Scientist: The target is a DUF6957 domain-containing protein from Pseudomonas.

Target sequence: MSESNPLAQMANFLYGAGTPTAGLNLNPEEASREAQRRYPHKQYCLVTQWMLVDLLVADPALWAVEHPGKVPRLVLAHNIVFDSAGRFPPGYWVRSTFQVSYAEEGFFETGNTVYALLGEGCSKTEALEVVFSLY

Starting minibinder: SKEDERLLEEAIRVEEETLEKVKGVDKGERMRIVDENRATQEELASKVDSKKIRDQVKALMVMRFIPII

Co-folded model of the target and the binder:
């Protein structure tokens, strides 16, 4: 059911059910090594309690023209385990920018970061406007 | 319930205070202020009976202050 209250819509998005989705079956040390091996020139961020969010866009063809090389998908995670660039400490929430690539059921690459998706998380589909709404 | 709505209104006030406190501060101080108010919001959420309202209290701090990397 659609909610007209932006805060309620955001709360339903964040805390509502998603489709269980497997990520990497690696401990943090293994995931760090593999991220560095696959993406040796990019910072990486290990996360748990993550969600993959497919964004519904009004005009997919126009969106793709405006965002070359990108996919309208994000990672949103309740917990940073480790950020190689030290941008934020363990325990913080994080949201990615748009996807550049996705590999091996758990390496989510953006323009500046590779997210290693540890353990289980979920997948959701949500309107771009809901995810990017301010309240 | 009226108490749940009062707790949500208090949580909104805490968010507004947090937004004022983080103006013009460096990243370290911003993170400290956000962490303190996150703890306050979690305490308020623990008192809310309705899951729908509790989730709204919990959401207030997330998307406004979430790091984007």
């Amino acid at each position: 059911m659609s909610e007209s209250n932006p805060l309620a819509q955001m709360a339903n998005f964040l805390y509502g059910a998603g489709t269980p989705t497997a990520g990497l079956n690696l401990n943090p040390e293994e995931a760090s090594r593999e991220a560095q091996r696959r993406y040796p020139h990019k910072q990486y961020c290990l996360v748990t309690q993550w969600m993959l969010v497919d964004l519904l866009v009004a005009d997919p063809a126009l969106w793709a023209v405006e965002h070359p090389g990108k996919v309208p998908r994000l990672v949103l995670a309740h917990n940073i385990v480790f950020d190689s660039a030290g941008r934020f400490p363990p325990g913080y929430w994080v949201r990615s920018t748009f996807q550049v690539s996705y590999a091996e059921e758990g390496f989510f690459e953006t323009g500046n970061t590779v997210y290693a998706l540890l353990g289980e998380g979920c997948s959701k589909t949500e309107a771009l406007e809901v995810v990017f709404s301010l309240y | 319930s009226k108490e749940d709505e009062r707790l949500l209104e208090e949580a909104i006030r805490v968010e507004e205070e947090t937004l004022e406190k983080v103006k013009g501060v460096d990243k370290g101080e911003r993170m400290r202020i956000v962490d303190e108010n996150r703890a306050t919001q979690e305490e308020l959420a623990s008192k809310v009976d309705s899951k729908k309202i509790r989730d709204q209290v919990k959401a207030l701090m997330v998307m406004r202050f979430i790091p984007i990397i």

Colleague: Every structure and outcome here is computed by a model, not measured in an experiment.

Scientist: What happens when the first step puts D55F and P67V into the binder?

Colleague: The pair is predicted to be harmful, so the starting design remains the parent sequence. In helix 3, F55 lies against target Y15, as the aspartate does. In the tail, V67 keeps proline's contacts with target F88 and R95 and adds a backbone hydrogen bond to target W93. However, binder M31 loses target F88 and Y92, which may outweigh that bond.

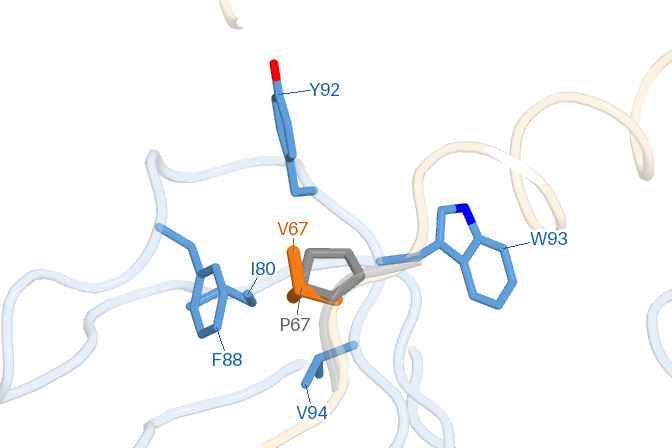
P67V near target F88, Y92 and W93, with the old side chain gray, the new one orange and target residues blue. Dashes in these pictures mark polar contacts in a single prediction; some don't hold up in repeat predictions, and the text doesn't count them.

Scientist: What about M31R, K52E and K58L together?

Colleague: They are predicted to be harmless but bring no gain, and are not kept. In helix 2, R31 retains target F88, gives up P89 and Y92, and hydrogen-bonds to the target's R87 backbone. Binder K27 loses its own bond there, so this looks like an exchange. In helix 3, E52 drops a faint contact with target E3, while L58 still meets target Y15.

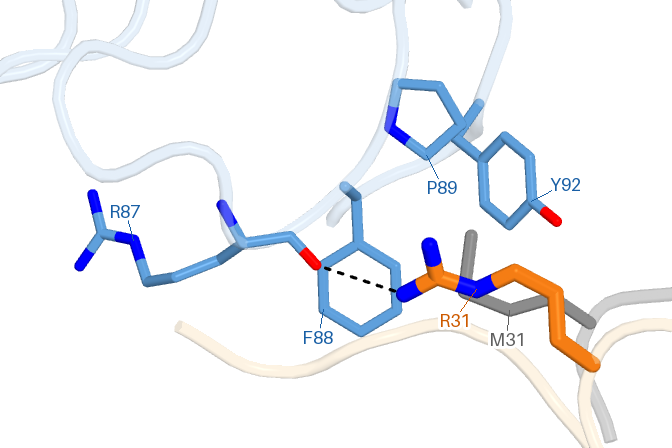
M31R with target R87, F88, P89 and Y92.

Scientist: How does V34I, in helix 2, fare?

Colleague: By the model, this design is more likely to bind, and it becomes the parent sequence. Neither side chain has a lasting contact with the target, so the contacts don't explain the gain. Isoleucine might fill the binder's own interior better or suit the helix more.

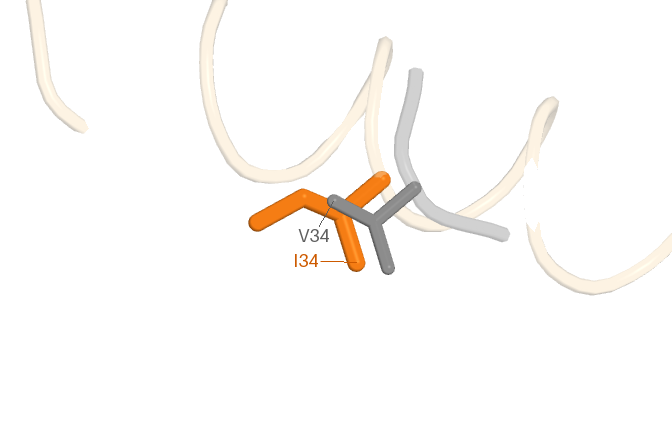
V34I, with no target residue near enough to draw.

Scientist: On that parent, what do M31L, K52E and R64K do?

Colleague: The combination is predicted to be harmful and is dropped. L31 keeps target F88 and Y92, loses P89, and bonds to Y92 through its backbone. E52 again loses the light touch on target E3, and K64, in the tail, rests on target Y135 as arginine does. None of these shifts identifies a cause.

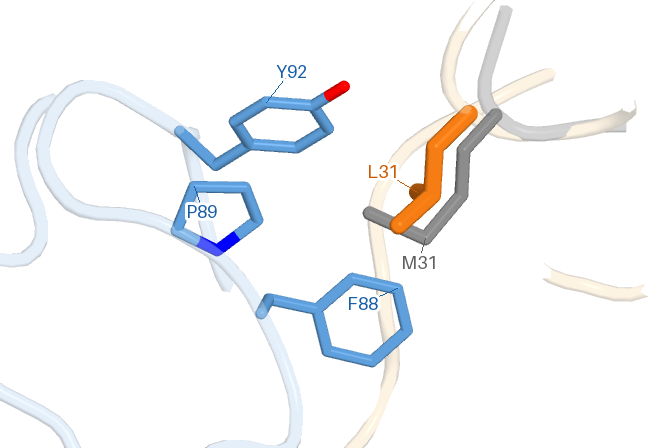
M31L beside target F88, P89 and Y92.

Scientist: And M31L alone?

Colleague: That is predicted to be harmless, with no advantage, so methionine stays. Leucine misses target P89 but still covers the rings of F88 and Y92, which seems sufficient. This suggests that the previous setback involves K52E, R64K or the way the mutations combine.

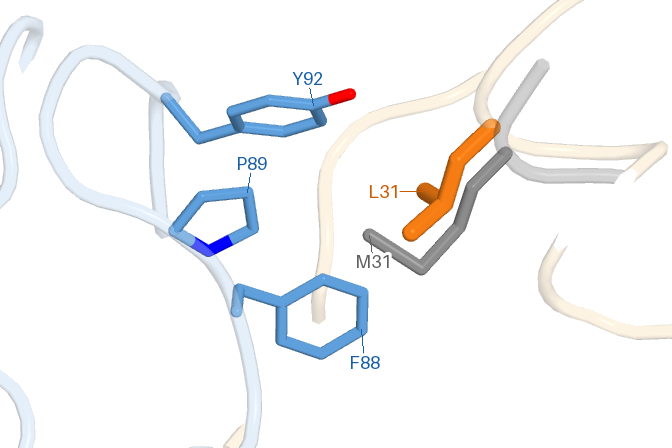
M31L and the target's F88, P89 and Y92.

Scientist: What comes of F65Y, in the tail?

Colleague: The model makes this binder less likely to bind, and phenylalanine is retained. Neither ring engages the target steadily, but binder R38 loses its hydrogen bond to the backbone of target G91. The added hydroxyl may act indirectly, by altering how the binder packs against itself.

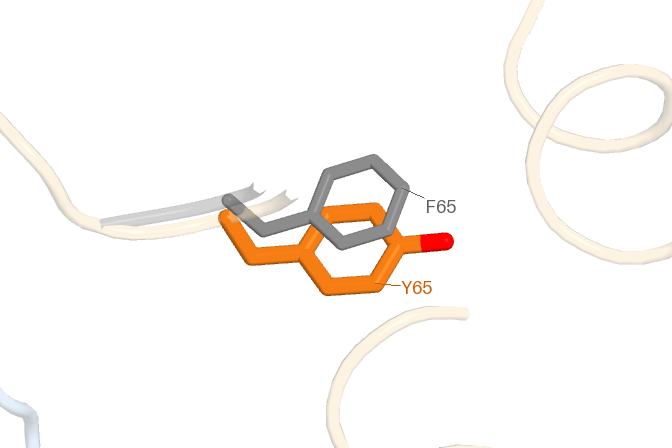
F65Y, with no target residue within drawing range.

Scientist: This step pairs L19V in helix 1 with D55L in helix 3. What is the result?

Colleague: It is predicted to be helpful, and both mutations join V34I in the parent sequence. V19 gives up a marginal contact with target Y135. L55 sits against target Y15, where a nonpolar side chain plausibly suits the ring better than a carboxylate. Binder I12 also gains target L7, and the backbone of binder K58 bonds to Y15. Neither mutation is isolated, and the earlier step containing D55F shows that a nonpolar residue here is no guarantee.

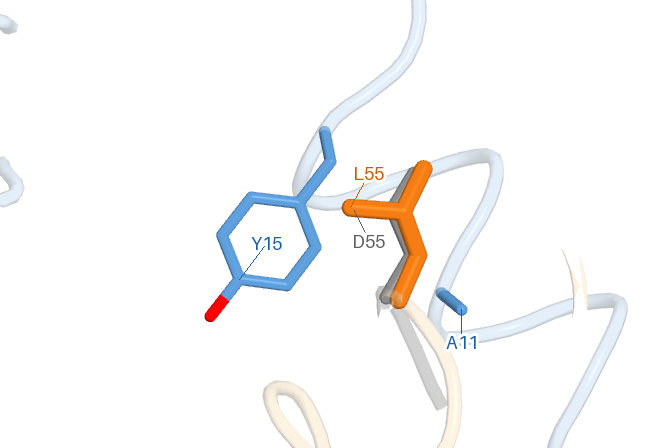
D55L with target A11 and Y15.

Scientist: What does R64K do by itself?

Colleague: It is predicted to be harmful, so arginine stays. In this parent, binder R64 shares a backbone hydrogen bond with target L134, whereas lysine only grazes L134 and Y135. Both side chains are positive, so arginine's shape or broader hydrogen-bonding group may be what matters. That also fits the earlier setback containing R64K.

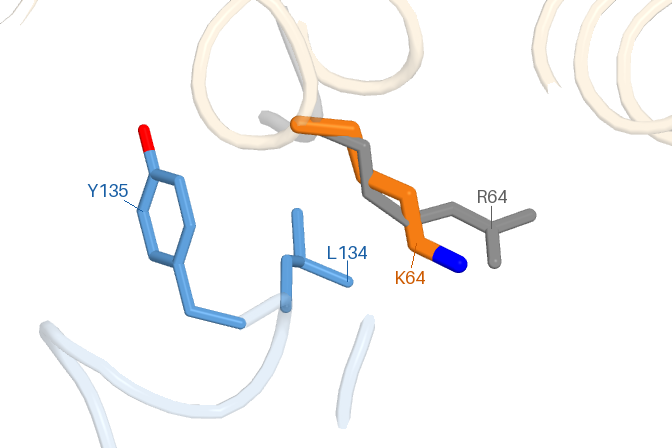
R64K next to target L134 and Y135.

Scientist: How about M31L, A59W and I69Y?

Colleague: The design is far less likely to bind, by the model, and is discarded. It cannot be placed reliably on the target, so there are no new contacts to read. In the parent, little A59 faces target A11, and the terminal I69 nestles among target R87, F88, V94 and T113. Since M31L alone is tolerated, crowding by one or both new rings is a reasonable guess.

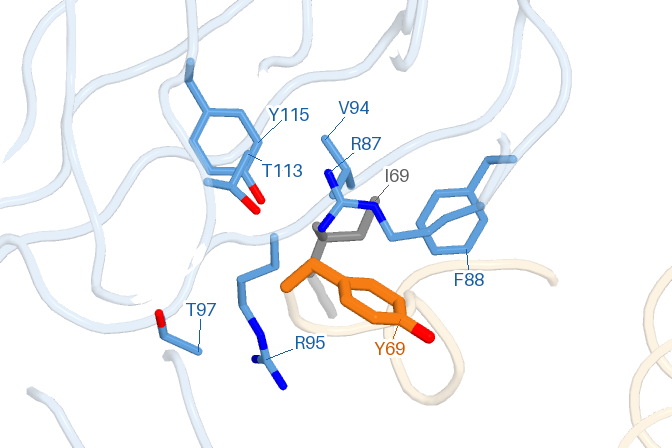
I69Y with target R87, F88, V94, T113 and Y115.

Scientist: What does M31L alone do in the current parent sequence?

Colleague: Again it is predicted to be harmless, and the parent is unchanged. Leucine holds target F88 and Y92, without methionine's P89 contact or backbone bond to Y92. Binder R64 also loses its bond to target L134, so that bond alone probably doesn't explain the R64K result.

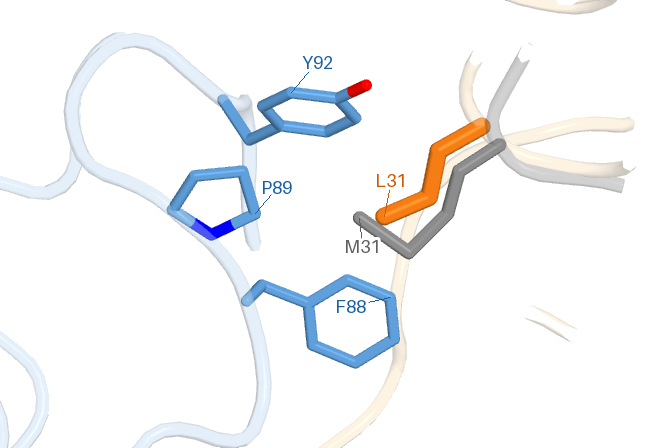
M31L shown with target F88, P89 and Y92.

Scientist: And Q56K with L60Y, both in helix 3?

Colleague: These are predicted to be very harmful, and neither is kept. K56 still meets target L7 and A8, and Y60 still meets L7. Elsewhere, binder I12, M31 and R64 lose their contacts with target L7, F88 and L134, respectively. A new charge or a bulkier ring beside this nonpolar patch may shift the whole binder, though their effects can't be separated.

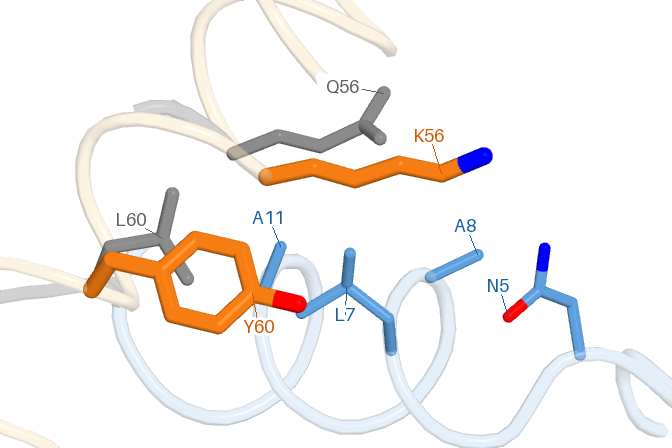
Q56K and L60Y with target N5, L7, A8 and A11.

Scientist: What follows from L55A, K58W and A59W in the same helix?

Colleague: Binding becomes much less likely, by the model, and the parent stands. No dependable arrangement of the complex emerges. The parent's L55 and K58 lean on target Y15, and its A59 on target A11. Both designs containing A59W lose a clear placement, which hints that tryptophan doesn't fit between these helices, although other mutations accompany it each time.

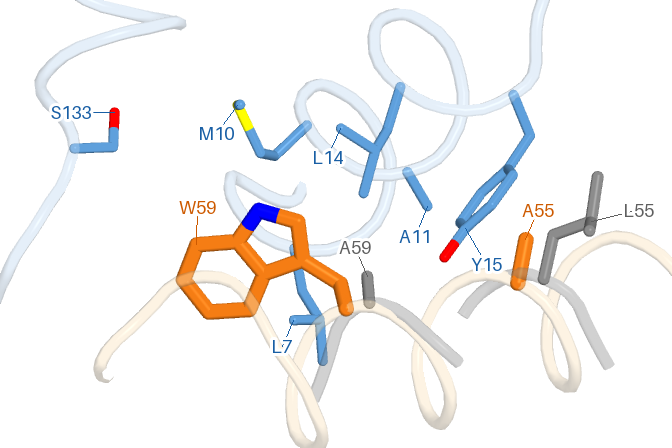
A59W and L55A with target M10, A11, L14 and Y15.

Scientist: In the tail, what is the effect of I66L?

Colleague: The swap is predicted to be harmless, but no better, so it isn't adopted. Leucine preserves the contacts with target L76, W93, V94 and R95 and also reaches L134, while binder M63 gains a backbone bond with target Y135. Extra contacts need not improve a prediction.

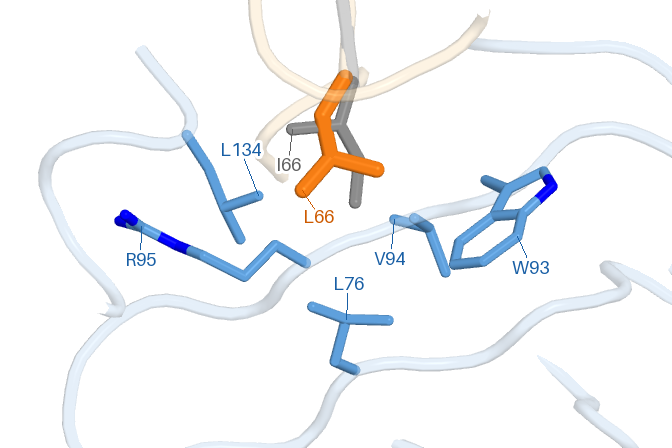
I66L among target L76, W93, V94, R95 and L134.

Scientist: What if a step combines L55D, M63L and P67N?

Colleague: That is predicted to be strongly harmful and is set aside. L63 settles on target L134, which methionine only brushes. N67 keeps proline's contacts and adds a hydrogen bond to the target's W93 backbone. D55 stays on target Y15, but binder I12, K27 and K58 each lose a contact. Returning a charge to position 55 or removing proline's rigidity could contribute.

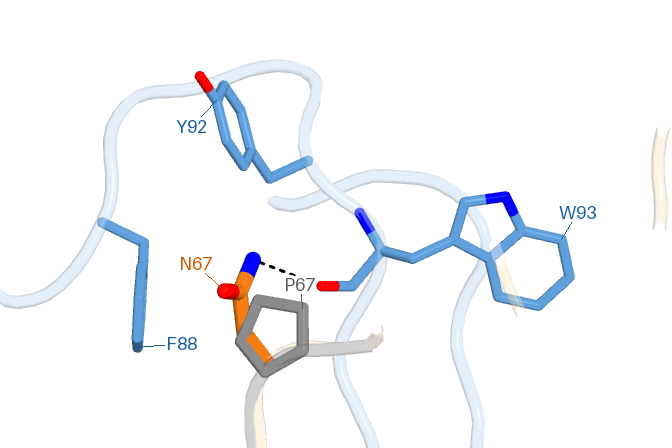
P67N beside target F88, Y92 and W93.

Scientist: How does I66V compare with the parent sequence?

Colleague: It is about as likely to bind, by the model, and isoleucine remains. The shorter valine no longer reaches target L76 but holds W93, V94 and R95. All three branched side chains share those contacts, which may be why they do equally well.

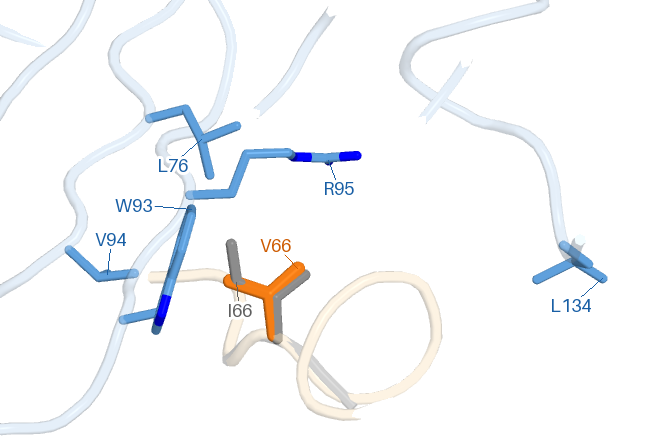
I66V with target L76, W93, V94, R95 and L134.

Scientist: What about M31R, K58N and P67N?

Colleague: Together they are predicted to be harmful, so none carries forward. R31 merely skims target Y92, where methionine covers F88, P89 and Y92, and binder K27 lets go of target R87 and F88. N58 touches target Y15 but lacks lysine's backbone bond to it. N67 again bonds to target W93, yet this and some new packing elsewhere apparently fail to offset the looser hold on the target's loop.

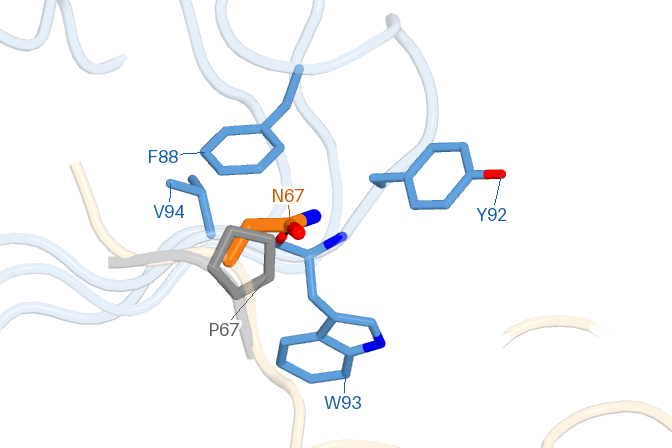
P67N with target F88, Y92, W93 and V94.

Scientist: And M31L with R38H, both in helix 2?

Colleague: By the model, the pair leaves the design less likely to bind, and it is rejected. L31 keeps target F88 and Y92, but the shorter H38 loses arginine's hydrogen bond to the backbone of target G91. Because M31L alone is neutral in this parent, R38H is the likely cause.

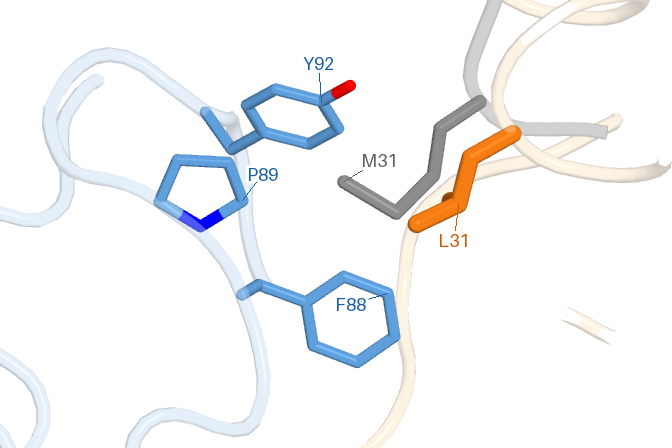
M31L near target F88, P89 and Y92.

Scientist: What do M31L, Q56M and M61A give?

Colleague: They are predicted to be helpful, and all three enter the parent sequence. L31 retains target F88 and Y92, including the backbone bond to Y92. In helix 3, M56 takes over glutamine's contacts with target L7 and A8, and position 61 stays clear of the target before and after. Binder M63 now rests on L7 too. Methionine may suit that nonpolar patch better than an amide, but its effect can't be separated from that of M61A.

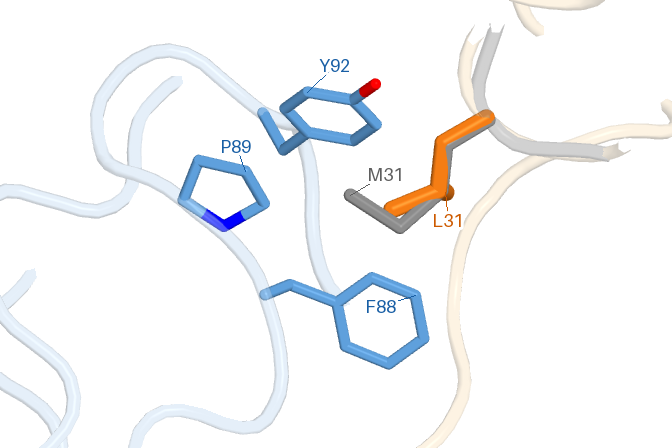
M31L alongside target F88, P89 and Y92.

Scientist: Which design is best overall?

Colleague: That last one, carrying L19V, M31L, V34I, D55L, Q56M and M61A. By the model, it is far more likely to bind than the starting design, and its interface is predicted with confidence.

Final sequence: SKEDERLLEEAIRVEEETVEKVKGVDKGERLRIIDENRATQEELASKVDSKKIRLMVKALAVMRFIPII

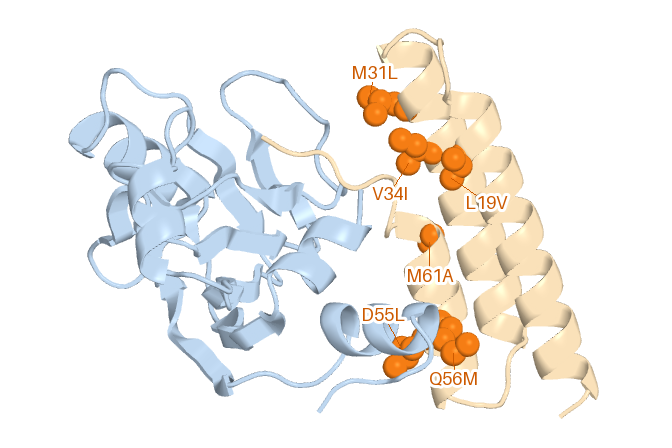
The whole final complex, with the target pale blue, the binder pale orange and side chains that differ from the start as orange spheres.

Scientist: So what does this target want from a binder?

Colleague: The predictions favor a largely nonpolar face against the target's N-terminal helix. Binder L55 and K58 meet target Y15, M56 and L60 cover target L7, and a small A59 faces target A11.

At the target's loop, they favor methionine or leucine at binder position 31, against target F88 and Y92. Hydrogen bonds surround it, from binder K27 to target R87, binder D35 to target Y92 and the long binder R38 to target G91.

The modelled tail pairs its backbone with target R95 and T97 through binder P67 and I69. It accepts isoleucine, leucine or valine at 66, and does better with arginine than lysine at 64 and with phenylalanine than tyrosine at 65. Away from the interface, isoleucine is preferred to valine at 34.

The predictions argue against histidine at 38. With less certainty, since these mutations come only in groups, they also discourage large rings at 59, 60 and 69, lysine at 56 and replacing the proline at 67.